# Substitutions in a minibinder against RecR

The target was recombination protein RecR from an Omnitrophica bacterium.

Target sequence: MQEYPLSLQNLIEKLSKFPTIGFKSAERMALHLLKGSYADAEAFAQAVIEAKQRTKKCKLCNYFAEKDLCLICQKRVQRENVICIVEEPQDVITIERTARYKGLYYVLWGRLSPLGGIGPVNLPLKHLLARVKMDKLEEVIIATSSSREGEITALYLKRLLLPLKIKITQIARGIPVGSNIWHVDQATMSEAIAGRR

Starting minibinder: DDDYDNVKMTPERFAFFFQLYIQELERKGIKKTLEELLAAMAKVVEDFIKFNSSDDDGGVSPGDIIRLVILLLIQIAEFIRRQQ

The predicted pose of the binder on its target:
């Protein structure tokens, strides 16, 4: 590392901060960019900048959006009356890949962690409650992770939503304990949705 | 009235979170001193005040704070008793 120019050292350092990316992987990515065309490197940099500048949270569901509503809400909000609550935006993609769920989403961007100091103030619970009351919803599906914190989050959400007298279900527990939803294969996720309770 | 109460983040809802915290301590066999539990209580009360002070409706009633503190102290007393 010390023998590389400072700008290359900085690029490698920034890439090495990505989850699951170590120094050797970051080094290979950086060298690939430098050995490639300037146009390709510029396009990559511009994609990062543009995504960061244009991506915001959907006003209804907190998923990725460029306008007030995400593409899913734009297509479905007028016809669908089921909301699936997930912890992270990547979970939306996992469920969408099943092609078996056609309803709406709500993304918490986190989970409760009592021992980790993440409580109700750290989740968008006021916004969630307002969203759920906004329409005549038929059902709320809780699809938090099977981890202990996901179970705690599900328990709290059930208590929070129970007074609204809406059908509350939770995805089936065929997903291994401690798994994040985005790591679950498509067939397993499809069965969890179909068997929800 | 019931619909308004359903969206309100009441002292009871913050006390329920603290109950989940206590349950996690017990599940993992973690022992806490009174001082540590009072610090955790203070954080929950601070979060309750912070959450409700961001609204345009003028802040947190002293009665709600007192009710939250009482609910939390009861839980702390029971936990200390069971821990011994």
């Amino acid at each position: 590392m010390q023998e590389y120019p400072l700008s290359l050292q900085n690029l490698i350092e920034k890439l090495s901060k990505f989850p699951t990316i170590g120094f050797k992987s970051a080094e290979r990515m950086a060298l690939h960019l430098l050995k490639g065309s300037y146009a390709d490197a510029e396009a990559f940099a511009q994609a990062v900048i543009e995504a960061k500048q244009r991506t915001k949270k959907c006003k209804l569901c907190n998923y990725f959006a460029e306008k007030d509503l995400c593409l899913i809400c734009q297509k479905r909000v007028q016809r669908e009356n089921v909301i699936c609550i997930v912890e992270e935006p990547q979970d939306v993609i996992t469920i969408e890949r099943t092609a078996r769920y056609k309803g709406l989403y709500y993304v918490l961007w986190g989970r409760l962690s009592p021992l980790g100091g993440i409580g109700p103030v750290n989740l968008p619970l006021k916004h969630l409650l307002a969203r759920v009351k906004m329409d005549k919803l038929e059902e709320v599906i809780i699809a938090t992770s099977s981890s202990r914190e996901g179970e705690i989050t599900a328990l709290y959400l059930k208590r929070l939503l129970l007074p609204l007298k809406i059908k509350i279900t939770q995805i089936a527990r065929g997903i291994p304990v401690g798994s994040n939803i985005w790591h679950v294969d498509q067939a397993t996720m499809s069965e969890a949705i179909a068997g929800r309770r | 009235d019931d619909d308004y109460d359903n969206v309100k983040m009441t002292p009871e809802r913050f006390a329920f979170f603290f109950q989940l915290y206590i349950q996690e301590l017990e599940r993992k066999g973690i022992k806490k001193t009174l001082e540590e539990l009072l610090a955790a209580m203070a954080k929950v009360v601070e979060d309750f005040i912070k959450f409700n002070s961001s609204d345009d409706d003028g802040g947190v009633s002293p009665g709600d704070i007192i009710r939250l503190v009482i609910l939390l102290l009861i839980q702390i007393a029971e936990f200390i008793r069971r821990q011994q």

All structures and binding effects here were predicted rather than measured, and they may be mistaken.

## D47E

Computed binding went down sharply with D47E, in the binder's third helix. D47 had rested against target V121, whereas the variant could not be placed reliably on the target. Glutamate keeps the charge and adds one methylene, which suggested that side-chain length or geometry mattered here. The starting design remained the current lead.

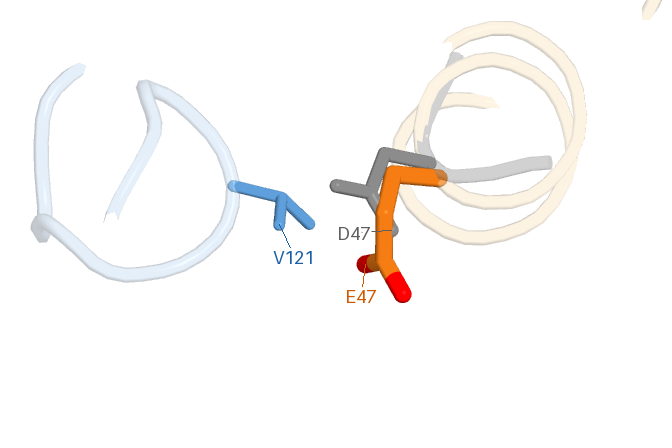
D47E overlaid on the earlier pose, with the old side chain in gray, the new one in orange and target V121 in blue. Throughout, dashed lines are the polar contacts of just the one model drawn; the text counts only contacts that most of the models share.

## D47M

The D47M variant was predicted to bind far more weakly than the current lead and was dropped. Methionine might seem a natural partner for the nonpolar target V121, but no dependable binding mode emerged. Both replacements were longer than aspartate, consistent with a preference for a short side chain.

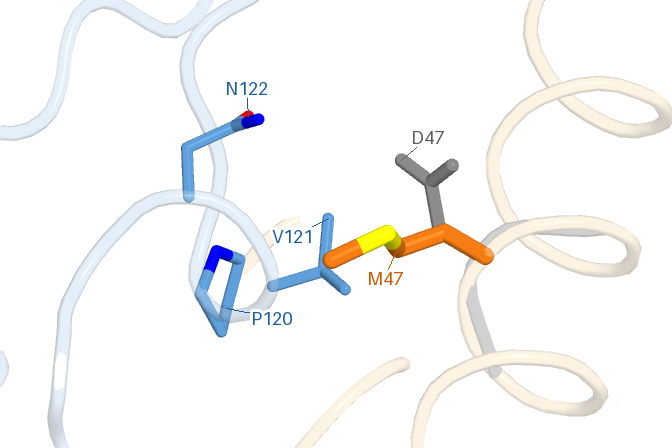
D47M overlaid on the earlier pose, beside target P120, V121 and N122.

## K43E

K43E, a charge reversal in the binder's third helix, lowered computed binding greatly and was not kept. K43 had made no persistent contact with the target, and the variant's placement was uncertain, so the contacts did not explain the loss.

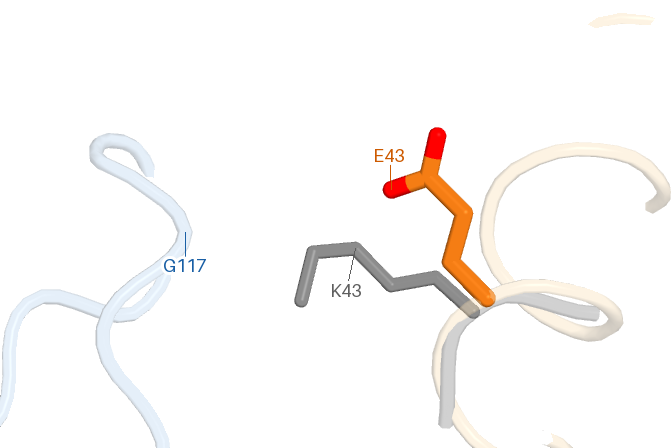
K43E superimposed on the earlier pose, near target G117.

## F51Y

With F51Y, farther along the binder's third helix, computed binding went up. Tyrosine preserved the phenylalanine's contacts with target V121 and K126 and added hydrogen bonds to the backbone of target L123, L125 and K126. Binder M9 also came into contact with target L125 and K126.

This stretch of the target passes from a loop into a helix, where backbone groups often lack partners. The new hydroxyl probably satisfied some of them while the ring kept its packing role. The variant became the current lead.

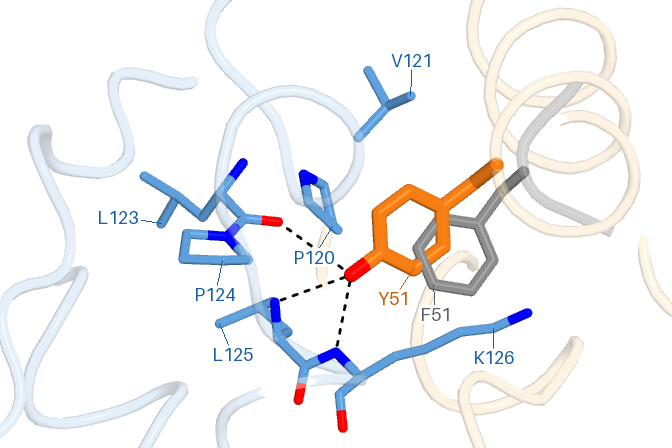
F51Y with target P120, V121 and L123 through K126.

## E24I

Placing E24I in the binder's second helix gave a variant predicted to bind much more weakly, and it was discarded. E24 had lain against target L115, R148 and I152 and formed a salt bridge with R148. Isoleucine could suit the nonpolar neighbors but cannot pair with arginine, a possible reason why no reliable complex was found.

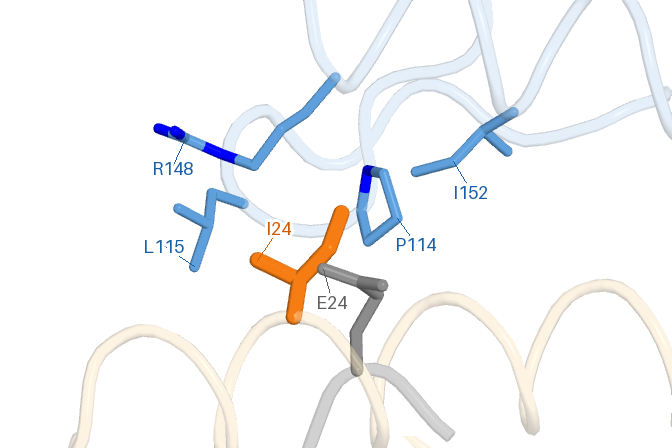
E24I among target P114, L115, R148 and I152.

## E24G

Computed binding fell steeply with E24G, leaving the current lead in place. Glycine removed both the carboxylate that had paired with target R148 and the carbon chain that could meet target L115 and I152. It also tends to destabilize helices. Any of these could have contributed, and the variant had no well-defined position on the target.

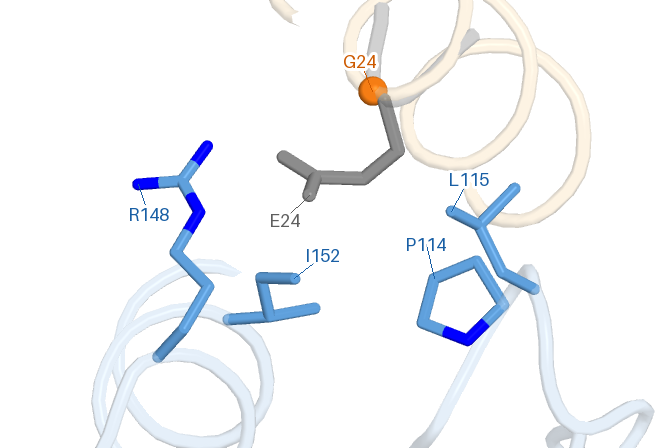
E24G laid onto the earlier pose, with target P114, L115, R148 and I152.

## E24R

E24R sent computed binding far down and was not carried forward. Arginine retained a long side chain but put a positive charge where glutamate had paired with target R148. Repulsion was plausible, although the modelled complex was too uncertain to show it.

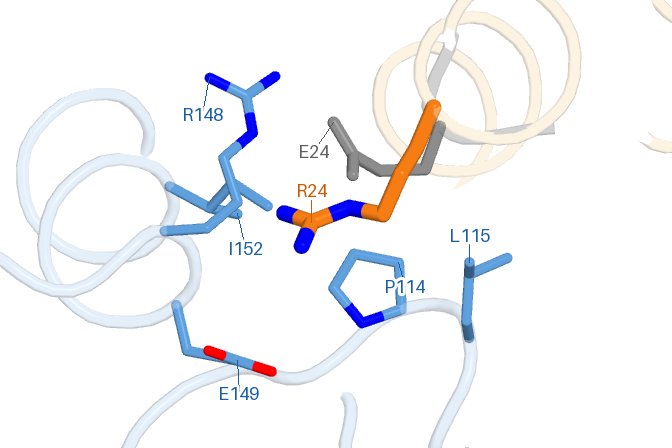
E24R overlaid on the earlier pose, near target L115, R148, E149 and I152.

## E24Q

The E24Q variant was predicted to bind much more weakly, so the current lead kept its glutamate. Glutamine still touched target L115 and I152, reached P114 and formed a hydrogen bond to the L115 backbone. However, both the packing and the salt bridge with target R148 disappeared, and binder F17 lost contact with target I118.

Because glutamine is nearly the shape of glutamate but neutral, this was the clearest sign that the charge mattered. The new hydrogen bond apparently could not replace it.

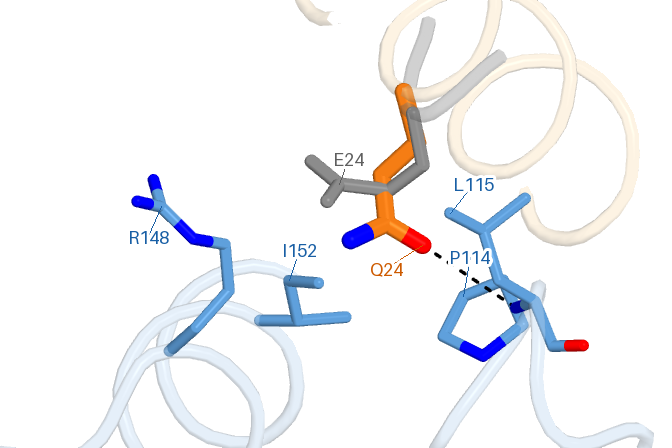
E24Q beside target P114, L115, R148 and I152.

## E24S

A large drop in computed binding followed E24S, which was set aside. Serine is polar but short and uncharged, and the variant yielded no trustworthy arrangement with the target. Every replacement at this position had removed the negative charge facing target R148, making that the simplest shared explanation.

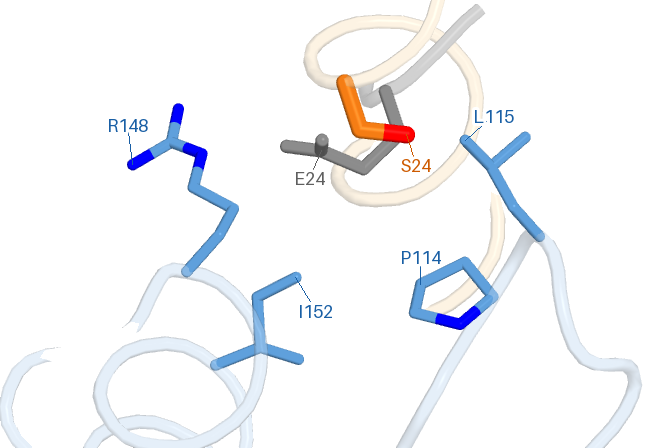
E24S with target P114, L115, R148 and I152.

## F17M

With F17M in its second helix, the binder was predicted to bind more weakly, and the current lead stood. F17 had nestled against target L112, P114, I118, G119 and P120. Methionine kept most of these contacts but lost target I118 and gained Y156, while binder E24 picked up target P114. A flexible chain probably covered this proline- and glycine-rich surface less well than a broad, rigid ring.

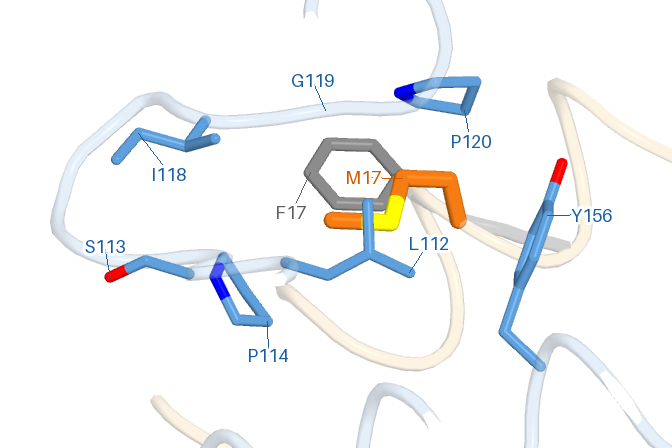
F17M amid target L112, P114, I118, G119, P120 and Y156.

## A40Y

With A40Y in its third helix, the binder was predicted to bind more tightly. Alanine had made no lasting contact with the target, whereas tyrosine reached the backbone of target P114 and formed a hydrogen bond. Binder K43 now touched target G117 and hydrogen-bonded to its backbone, and binder M9 gained contact with target Y156.

The longer side chain seemed to bridge a gap to an available carbonyl, though the accompanying contacts may have shared in the gain. This variant, carrying F51Y and A40Y, became the current lead.

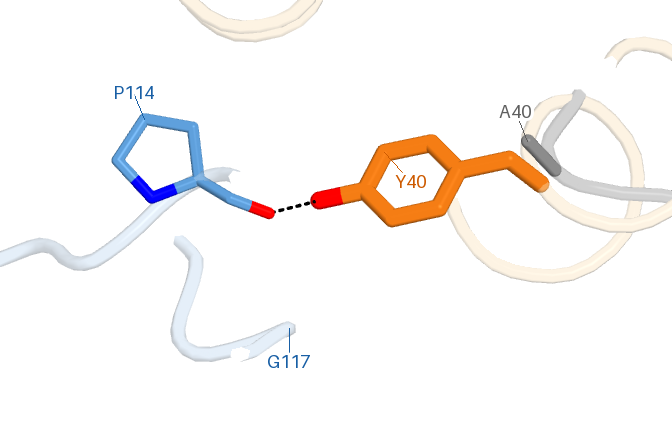
A40Y near target P114 and G117.

## F17N

Computed binding dropped a long way with F17N, and the substitution was rejected. A small polar amide replaced the ring that had covered target L112, P114 and I118 through P120, and the binder no longer had a clear docking position. Together with the milder loss for methionine, this suggested that the site needed nonpolar bulk, preferably aromatic.

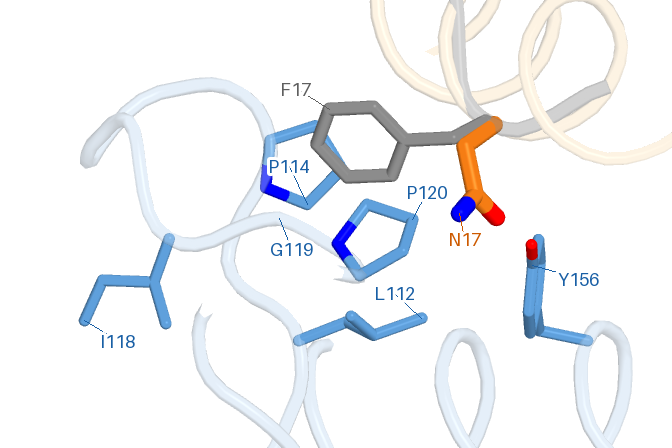
F17N superimposed on the earlier pose, with target L112, P114, I118, G119, P120 and Y156.

## Y21D

The variant with Y21D, in the binder's second helix, was predicted to bind far more weakly and was not retained. Y21 had leaned on target P114 and L115, while the aspartate variant could not be positioned with confidence. The likely cost was losing the ring and bringing a charge up to a nonpolar patch.

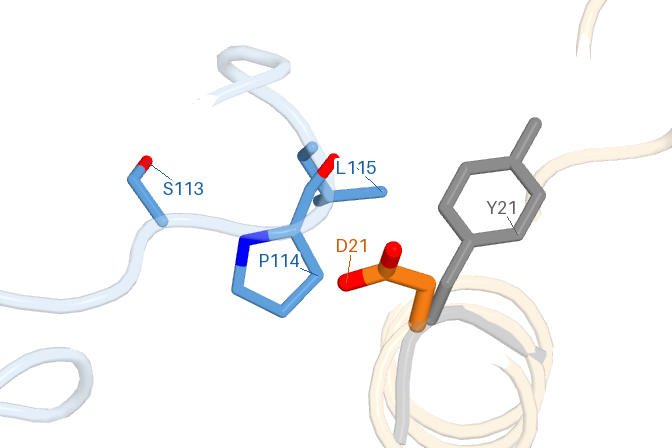
Y21D laid onto the earlier pose, beside target S113, P114 and L115.

## M9R

M9R, in the loop between the binder's first two helices, brought computed binding down heavily and was dropped. Methionine had sat among target L125, K126, Y156 and L160, but arginine found no stable contact. Binder R13 also lost its hydrogen bonds to target Y156 and L160, and binder Y51 lost target P120, although binder F17 gained target Y156. This largely hydrophobic site probably could not accommodate a charged group.

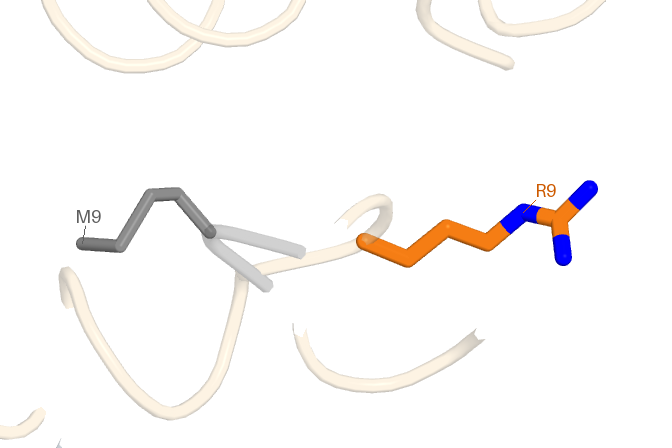
M9R with the old binder laid onto the new pose and no target residue close enough to be drawn.

## K28N

Computed binding was about the same after K28N, in the binder's second helix. Lysine and asparagine each only grazed target L115, so there was apparently little to gain or lose. The current lead kept K28.

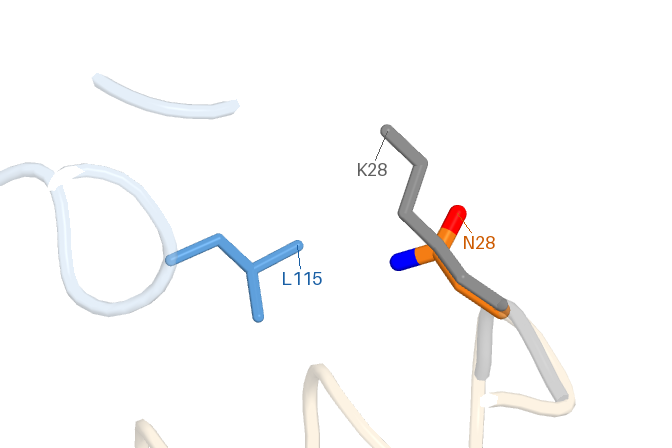
K28N next to target L115.

## R27W

The R27W variant, also altered in the second helix, was predicted to bind about as tightly as the current lead and was not adopted. Binder R27 had touched target R148, bringing like charges close together. Tryptophan kept the contact without the charge, so the unchanged result suggested that the repulsion had cost little.

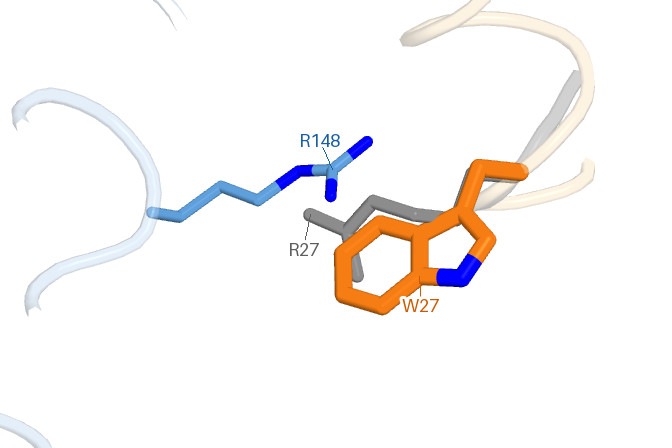
R27W beside target R148.

## R13D

Reversing a charge in the binder's second helix with R13D left computed binding essentially level, and R13 stayed. Aspartate lost arginine's contact with target L160 and its hydrogen bond to that residue's backbone, but the bond from the binder's own backbone to target Y156 survived.

Elsewhere, binder V7 and F17 gained contacts with target A130 and Y156, respectively, while binder N6, K43 and Y51 lost packing against target L164, G117 and P120. Either these shifts balanced out or the arginine side chain had contributed little.

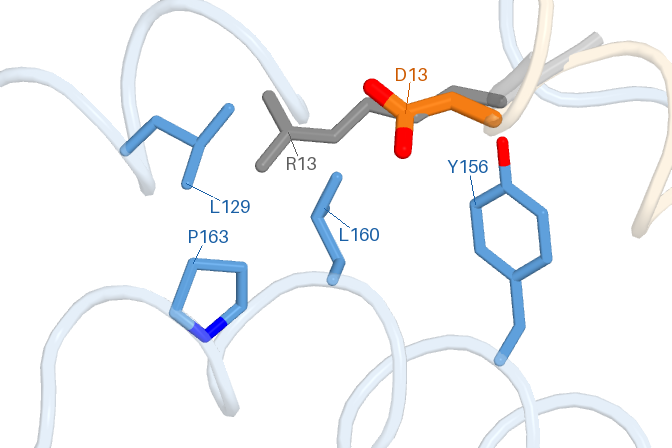
R13D with target L129, Y156, L160 and P163.

## R27M

R27M made no appreciable difference to computed binding, and the current lead was unchanged. Like tryptophan, methionine stayed against target R148 without a positive charge. Binder D55 gained a salt bridge with target K126, while the backbone of binder Y51 lost its hydrogen bond to that lysine. Position 27 thus appeared tolerant of different large side chains.

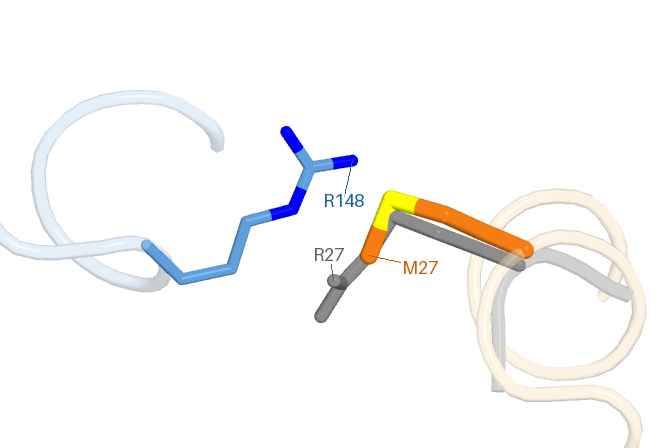
R27M next to target R148.

## The final design: A40Y and F51Y

The best design overall carried A40Y and F51Y. It was predicted to bind far more tightly than the starting design, and its interface was modelled with confidence.

Final sequence: DDDYDNVKMTPERFAFFFQLYIQELERKGIKKTLEELLAYMAKVVEDFIKYNSSDDDGGVSPGDIIRLVILLLIQIAEFIRRQQ

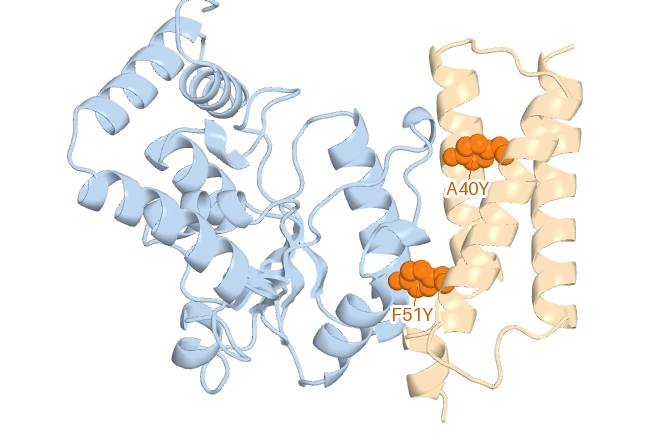
The whole final complex, with the target in pale blue, the binder in pale orange and the A40Y and F51Y side chains as orange spheres.

## What the predictions favored against RecR

The predictions favored a nonpolar center on the binder: an aromatic ring at F17 against target L112, P114 and I118 through P120, another at Y21 against target P114 and L115, and a hydrophobic M9 among target L125, Y156 and L160. Around it, they favored specific polar partners. Binder E24 supplied a negative charge for target R148, and tyrosines at binder positions 40 and 51 reached the target backbone at P114 and at L123, L125 and K126. Both gains in computed binding came with new hydrogen bonds to the target's backbone.

The changes to avoid were polar or charged replacements at binder positions 9, 17 and 21, loss of the ring at 17, loss of the charge at 24, longer side chains at 47 and charge reversal at 43. Binder positions 13, 27 and 28 tolerated the substitutions tried, but none of those brought a predicted gain.